An arginine on a β-strand, its positive charge beside a helical patch of serines, an alanine and a proline, marks this site on a winged helix-turn-helix transcriptional regulator from Bifidobacterium. The binder is a nanobody (VHH).

Target sequence: MRKTVIRRGEPPIISEILSALSDPTRREILESLRERSMSAGEISSMLQMKPSAVSYHLSYLYDSGLICRMRQENRLIYRLNLTAIDELIVYFVNLSKNDGTQSHDFSEKKE

Starting nanobody: EVQLVESGGGLVQAGGSLRLSCVASGITISGDMLAWYRQPPGNERDWVATIADDITDYADSVKGRFTVSRDNAKNTLYLQMNSLEPEDTATYYCWDLDYDIWGQGTLVTVSS

The two are predicted to dock like this:
Amino acid sequence: MRKTVIRRGEPPIISEILSALSDPTRREILESLRERSMSAGEISSMLQMKPSAVSYHLSYLYDSGLICRMRQENRLIYRLNLTAIDELIVYFVNLSKNDGTQSHDFSEKKE
Amino acid sequence: EVQLVESGGGLVQAGGSLRLSCVASGITISGDMLAWYRQPPGNERDWVATIADDITDYADSVKGRFTVSRDNAKNTLYLQMNSLEPEDTATYYCWDLDYDIWGQGTLVTVSS
């Protein structure tokens, strides 16, 4: 149990990712970035979203680790962080492995 | 070379009006997210207004008094400031968020 070990801390990374995903506006931004990388102005224009909201949500997504920010010819360009997406996929896959093994244990995890 | 240069600041009496300009060179601001911030003497920079395309947003303290706009043909961002109050005294900066470039600032002083 200890886990689980986690832990000690775990980094709070999964909870930050899940919190970031709870907002439909942030999900819309993420879906747009799946198609191509974009600047803040391009995101605001494409989604017809208030600029201050775009700036706020991009900062939130960046801090959660779900998006990366890079400078391309002096412009700040955002794109998905596929490593963070893969970690989320692994998290859910691990949860799903309990459906038939409730009476057990996690064989585990040491795993 | 990318540069933003603000102008139009100065001394104005309370109740007056002033229009600030921010001229960009080395880039085309069309399509960028652009903002005005201000820094009162001895304080941190505060957000004033943001524009992307035709969508604008304002801090509560300036709503109804300030209008942000741009002229893409002149590659210039504007801030029209009406009904000025002494609390509006600050150095005003333009920021192109897509390039993360700030201007040097222009000082606005509102006297009572």

All structures and outcomes here are model predictions, untested by experiment. Residues are numbered sequentially along each chain, not by an antibody scheme.

In the starting model, that arginine, Arg75, forms salt bridges with the binder's Asp32 and Asp98, while CDR3 makes backbone hydrogen bonds to the target's Arg71 and Leu76. On the helical side, the binder's Met33, Thr50, Ala52 and Ile55 surround the target's Pro51. This design is the first running best.

What happens when the binder's Asp32, in CDR1, changes to Tyr?

The substitution is predicted to impair binding severely. Aspartate pairs with the target's Arg75, whereas the mutant cannot be placed reliably on the target. Both the lost charge and the bulky ring could contribute.

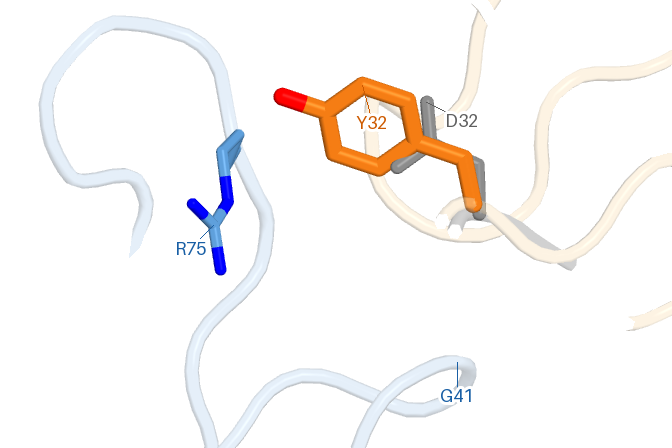
Asp32 to Tyr, with the old side chain in gray, the new one in orange and the target's Gly41 and Arg75 in blue. The close-ups each come from a single predicted structure, whose polar contacts are dashed; some don't hold up in repeat predictions, and the text doesn't count them.

How does Asp53 to Asn, in CDR2, affect the design?

The modelled interface is essentially unchanged, and Asp53 stays. Either side chain hydrogen-bonds to the target's Ser45, suggesting that this neutral hydroxyl has no need of a charged partner.

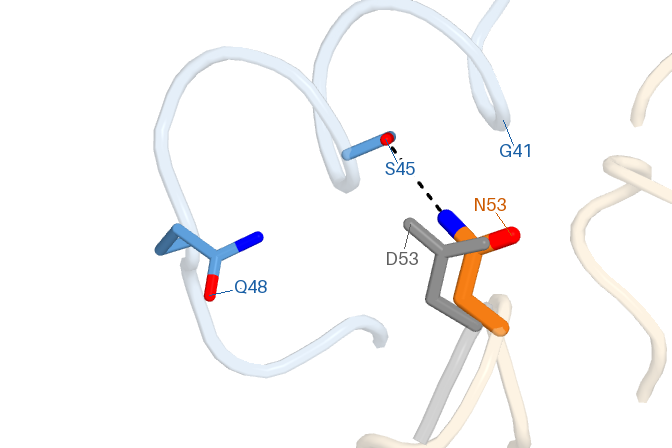
Asp53 to Asn near the target's Gly41, Ser45 and Gln48.

What follows from Ile55 to Met in the same loop?

Predicted binding stays about level, so Ile55 remains. Isoleucine rests against the target's Gln48, Met49 and Pro51. The longer, more flexible methionine also reaches Ser44, with no evident benefit.

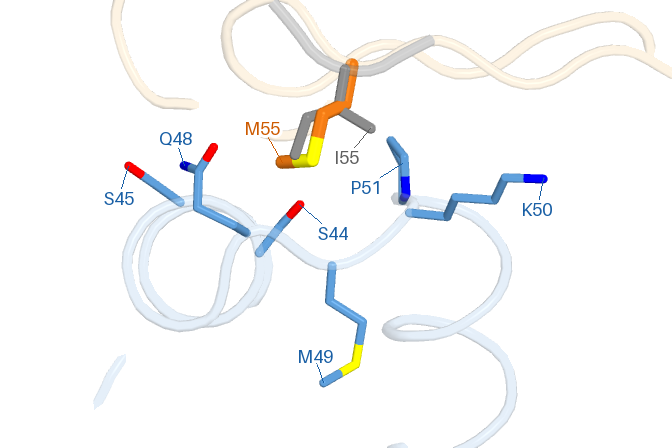
Ile55 to Met with the target's Ser44, Gln48, Met49 and Pro51.

What do Thr50 to Gln in CDR2 and Leu97 to Glu in CDR3 do together?

The modelled interface improves, and this mutant becomes the running best. Gln50 keeps threonine's contact with the target's Pro51 and adds a hydrogen bond to Ser55. Where Leu97 only grazes the target's Ser55 and Leu76, Glu97 lies against Ala40 and also bonds to Ser55. Long polar side chains seem well suited to reaching this hydroxyl, though neither substitution can be credited alone.

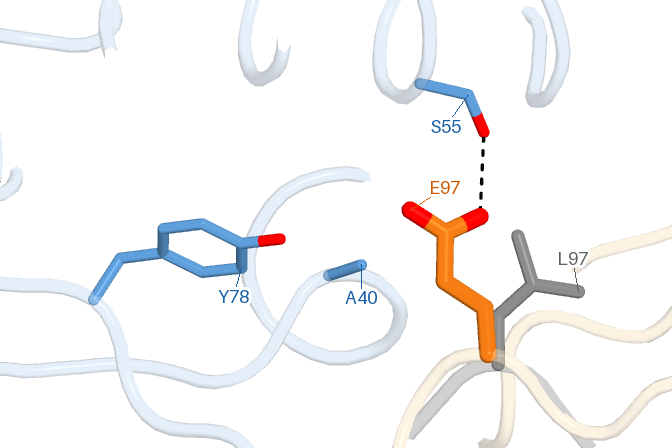
Leu97 to Glu beside the target's Ala40, Ser55 and Tyr78.

What if CDR2 takes both Asp53 to Asn and Asp57 to Asn?

The pair is predicted to impair binding greatly and is dropped. In the running best, these aspartates hydrogen-bond to the target's Ser45 and Ser52 respectively; the mutant yields no dependable complex. Since Asp53 to Asn alone is neutral in the starting design, suspicion falls on position 57, near the target's Lys50, or on the combined loss of negative charge.

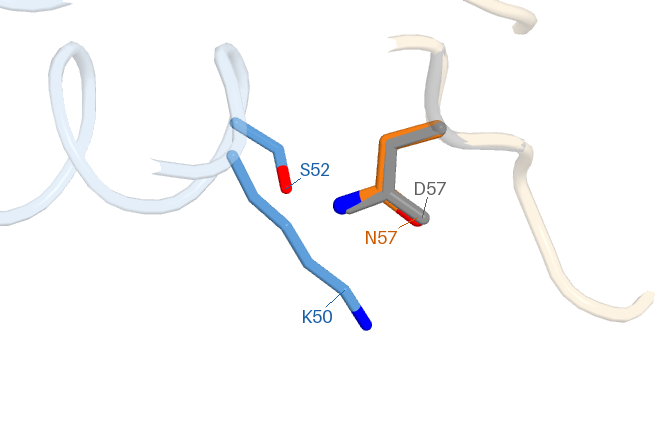
Asp57 to Asn, overlaid on the earlier design's pose, with the target's Lys50 and Ser52.

How does the design respond to Asp98 to Tyr with Tyr99 to Gln, both in CDR3?

The modelled interface deteriorates sharply. Asp98 normally hydrogen-bonds to the target's Ser39 and the backbones of Gly41 and Leu76, and pairs with Arg75. Tyr99 lies along the target's Asn74 and Arg75, hydrogen-bonding to the latter. The mutant's placement is too uncertain to assign contacts, but a large ring plausibly fits poorly in aspartate's polar niche.

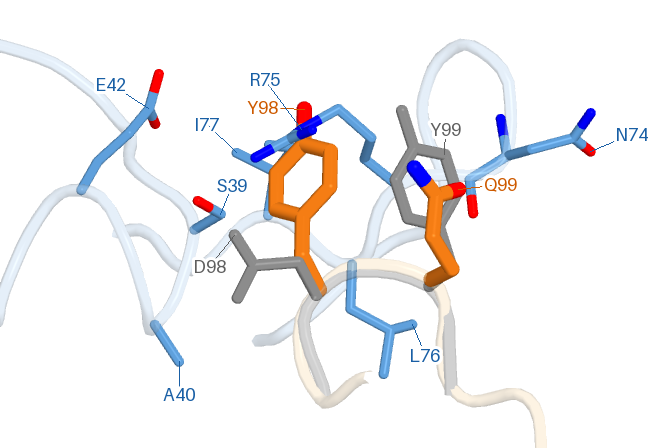
Asp98 to Tyr and Tyr99 to Gln, overlaid on the earlier design's pose, near the target's Ser39, Asn74, Arg75 and Leu76.

And what of Asp98 to Ser with Tyr99 to Arg?

This combination is predicted to impair binding. Of aspartate's contacts, Ser98 retains only the backbone bond to the target's Leu76. Arg99 gains a hydrogen bond to the target's Asn74 backbone but brings a positive charge close to Arg75. Lost bonds and repulsion are both likely costs, and the running best stands.

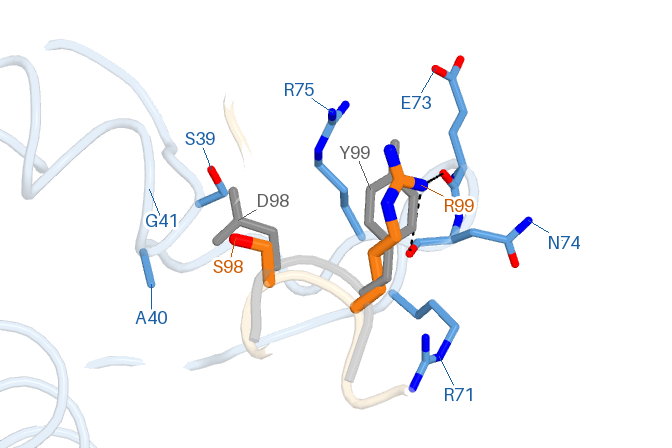
Asp98 to Ser and Tyr99 to Arg among the target's Ser39, Gly41, Asn74 and Arg75.

What does Tyr99 to Leu do on its own?

It is predicted to improve binding and is carried forward. Leucine preserves the backbone hydrogen bond to the target's Arg71 and the packing against Asn74 and Arg75. Tyrosine's hydrogen bond to Arg75 disappears, as does the salt bridge from the binder's Asp98. In exchange, CDR1 engages further: Ile27 meets the target's Asn74, and the Thr28 backbone bonds to Arg75. The smaller side chain may leave room for that loop to approach.

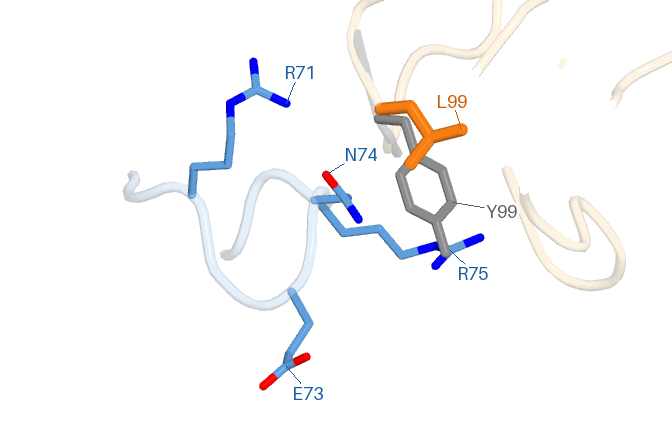
Tyr99 to Leu with the target's Arg71, Glu73, Asn74 and Arg75.

What comes of Gly31 to Phe in CDR1 together with Thr56 to Leu in CDR2?

The modelled interface deteriorates, and neither is kept. Gly31 only brushes the target's Gly41 and Glu42, and Phe31 merely skims Gly41. Leu56 loses threonine's faint contact with the target's Pro51. The added bulk finds little to cover, though these marginal contacts do not explain the decline.

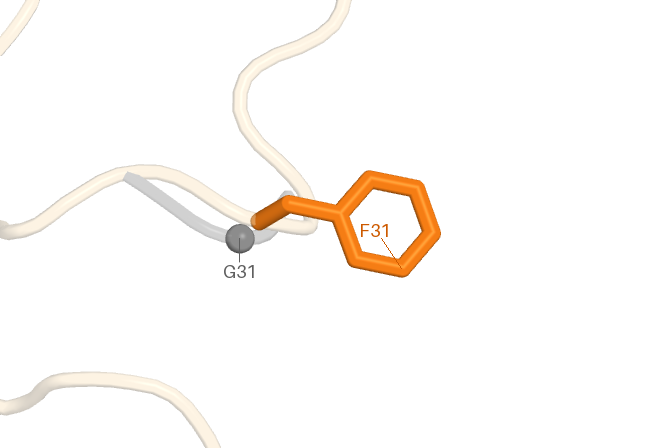
Gly31 to Phe, with no target residue close enough to draw.

How does Leu99 to Phe, in CDR3, compare with the running best?

It is predicted to impair binding markedly. Phenylalanine keeps leucine's contacts with the target's Arg71, Asn74 and Arg75, but the binder's Ile27 parts from Asn74. The ring may crowd CDR1, although this modest contact change hardly accounts for so large a loss.

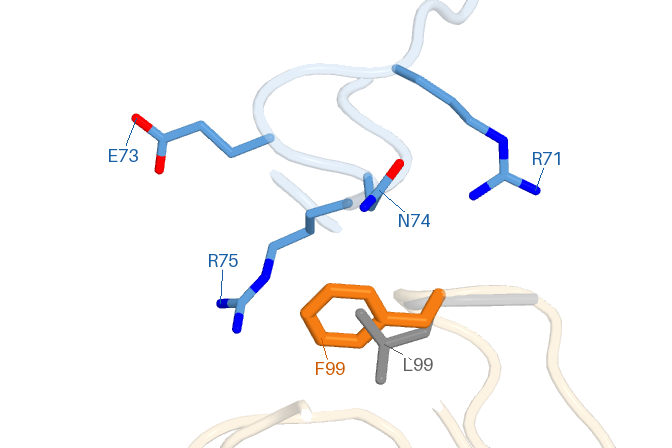
Leu99 to Phe beside the target's Arg71, Glu73, Asn74 and Arg75.

What results from Leu99 to Asn with the neighboring Asp100 to Leu?

The modelled interface deteriorates severely. Asn99 bonds to the target's Asn74 backbone but gives up leucine's packing, while Leu100 touches the target's Leu76 just as aspartate does. The contacts from the binder's Ile27 and Thr28 vanish, and Glu97 leaves the target's Ala40. Lost packing is a plausible cause, but the two substitutions cannot be separated.

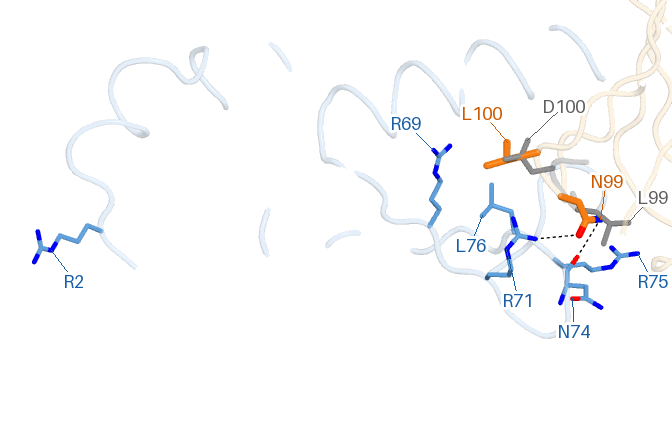
Leu99 to Asn and Asp100 to Leu near the target's Arg71, Asn74, Arg75 and Leu76.

What is the effect of Gly31 to Asn in CDR1?

Predicted binding is about the same, and glycine stays. Asparagine, like glycine, makes only glancing contact with the target's Gly41, consistent with a position on the rim of the interface.

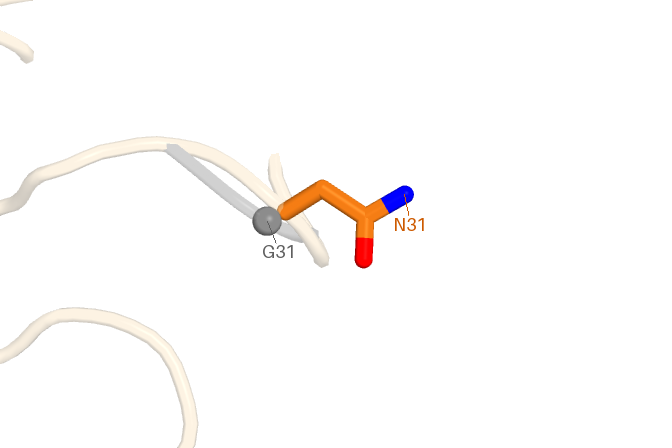
Gly31 to Asn, with no target residue near enough to show.

What happens with Asp98 to Gln in CDR3?

The substitution is predicted to impair binding drastically. In the running best, Asp98 hydrogen-bonds to the target's Ser39 and the backbones of Ala40, Gly41 and Leu76; with glutamine, no trustworthy arrangement emerges. Backbone NH groups at the start of a helix are natural partners for a short carboxylate, so a longer, neutral amide probably mismatches in both reach and charge.

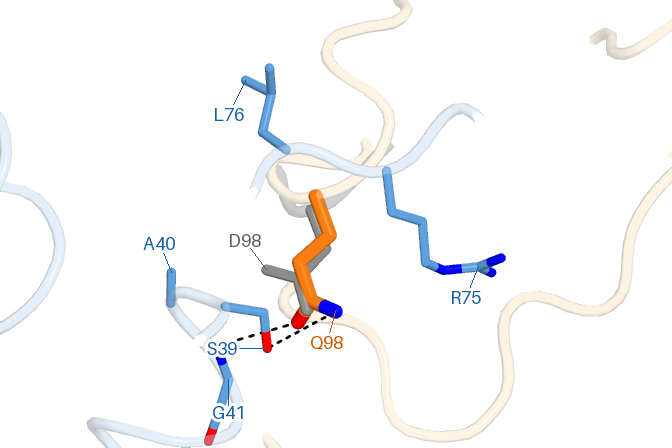
Asp98 to Gln with the target's Ser39, Ala40, Gly41, Arg75 and Leu76.

How does Leu99 to Glu fare?

The modelled interface deteriorates greatly. Glu99 forms a salt bridge with the target's Arg75, and the binder's Asp98 regains its own. However, position 99 no longer rests against the target's Asn74, and the binder's Ile27 and Thr28 lose their contacts. Fit appears to matter more here than extra charge pairing.

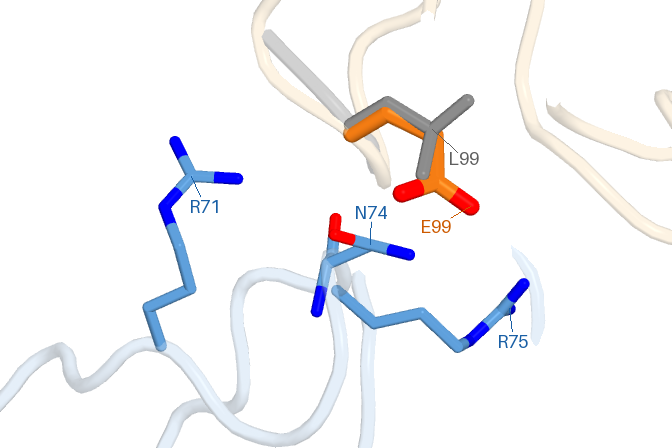
Leu99 to Glu near the target's Arg71, Asn74 and Arg75.

And Leu99 to Trp?

This mutant is also predicted to impair binding severely. Tryptophan maintains leucine's contacts and the Asp98 salt bridge returns, yet the binder's Ile27 and Thr28 disengage and its Ile55 loses the target's Met49. As with phenylalanine, a ring seems to disturb how the rest of the nanobody sits. Leu99 stays.

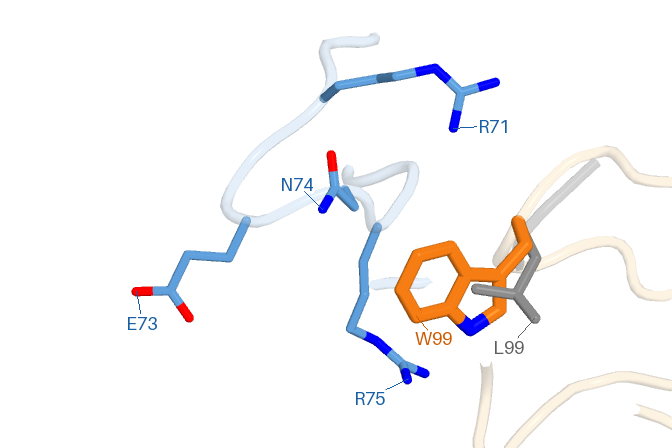
Leu99 to Trp alongside the target's Arg71, Glu73, Asn74 and Arg75.

What does Met33 to Asn, in CDR1, bring about?

The modelled interface improves, giving a new running best. Methionine lies against the target's Ala40, Gly41, Pro51 and Val54. Asparagine keeps the Ala40 and Pro51 contacts and adds hydrogen bonds to Ser44 and the Pro51 backbone. The binder's Gln50 now also bonds to that backbone and touches Ser52, while its Ile55 reaches the target's Lys50. A compact amide apparently satisfies polar groups that methionine cannot, and may let CDR2 settle closer.

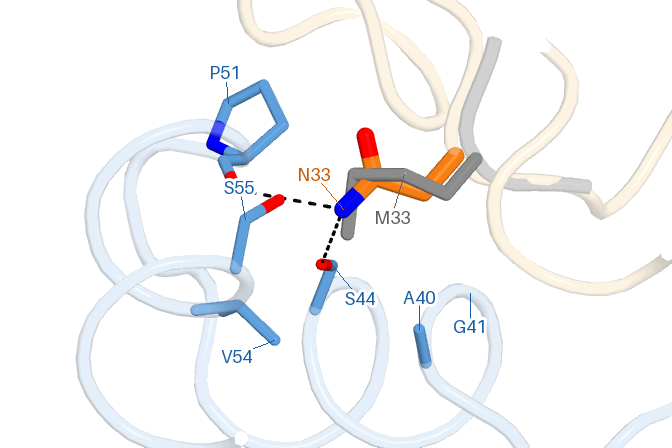
Met33 to Asn among the target's Ala40, Gly41, Ser44, Pro51 and Val54.

With Asn33 in place, what does Ile55 to Met do?

The modelled interface again holds roughly steady, and isoleucine is retained. Methionine gains the target's Ser44 but loses Lys50 and Pro51, and a salt bridge between the binder's Asp57 and the target's Lys50 disappears. The contacts alone do not show why this trade comes out even.

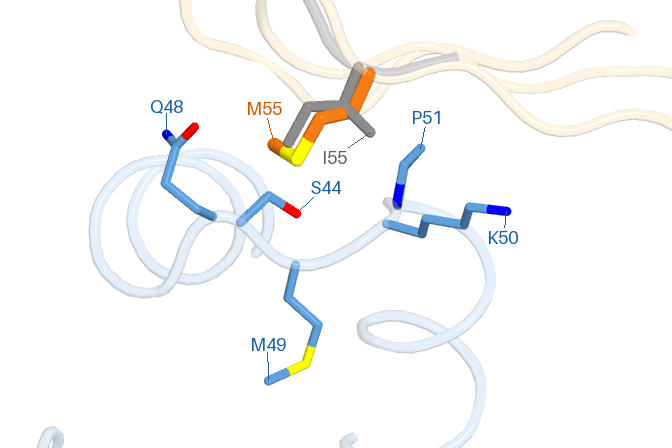
Ile55 to Met with the target's Ser44, Gln48, Met49, Lys50 and Pro51.

What if Ile29 to Met in CDR1 accompanies Asp98 to Asn in CDR3?

Together they are predicted to impair binding greatly. Either residue at position 29 scarcely reaches the target's Arg75. Asn98 keeps the hydrogen bonds to the target's Ser39, Gly41 and Leu76 but loses contact with Ala40, while the binder's Ile27 gains contact with Arg75. Removing negative charge between the helix start and the arginine is a reasonable explanation, though a role for Met29 cannot be excluded.

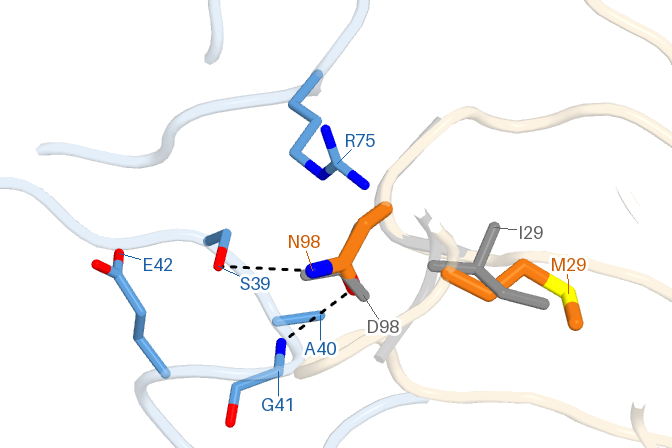
Asp98 to Asn and Ile29 to Met near the target's Ser39, Ala40, Gly41 and Arg75.

The best design overall carries Met33 to Asn, Thr50 to Gln, Leu97 to Glu and Tyr99 to Leu. Together these are predicted to improve binding greatly over the start, and the interface is modelled with confidence.

Final nanobody: EVQLVESGGGLVQAGGSLRLSCVASGITISGDNLAWYRQPPGNERDWVAQIADDITDYADSVKGRFTVSRDNAKNTLYLQMNSLEPEDTATYYCWDEDLDIWGQGTLVTVSS

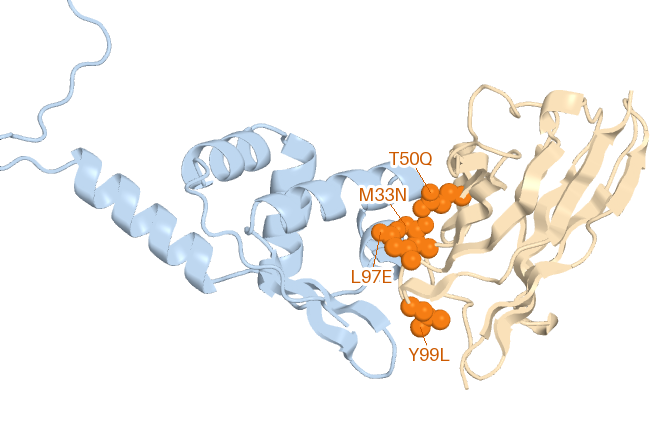
The final complex, with the target in pale blue, the binder in pale orange and the side chains that differ from the start as orange spheres.

Around the target's Arg75, the predictions favor aspartates at binder positions 32 and 98, the first for its salt bridge and the second for hydrogen bonds to the target's Ser39 and Gly41. At position 99 they favor leucine, a medium-sized aliphatic side chain that covers the target's Asn74 and Arg75 and appears to admit the binder's Ile27 and Thr28.

On the helical side, they favor side chains that both pack and hydrogen-bond: Asn33 toward the target's Ser44 and Pro51, and the pair Gln50 and Glu97 toward its Ser55. The binder's Asp57, facing the target's Lys50 and Ser52, is probably worth preserving. There is more freedom at position 53 (Asp or Asn), 55 (Ile or Met) and 31 (Gly or Asn).

The predictions argue against replacing Asp98, even with a similar amide, against tyrosine at 32, and against aromatic rings or glutamate at 99. Adding hydrophobic bulk at rim positions 31 and 56 together is also disfavored. Throughout, they favor side chains whose size and chemistry let the neighboring loops keep their own contacts.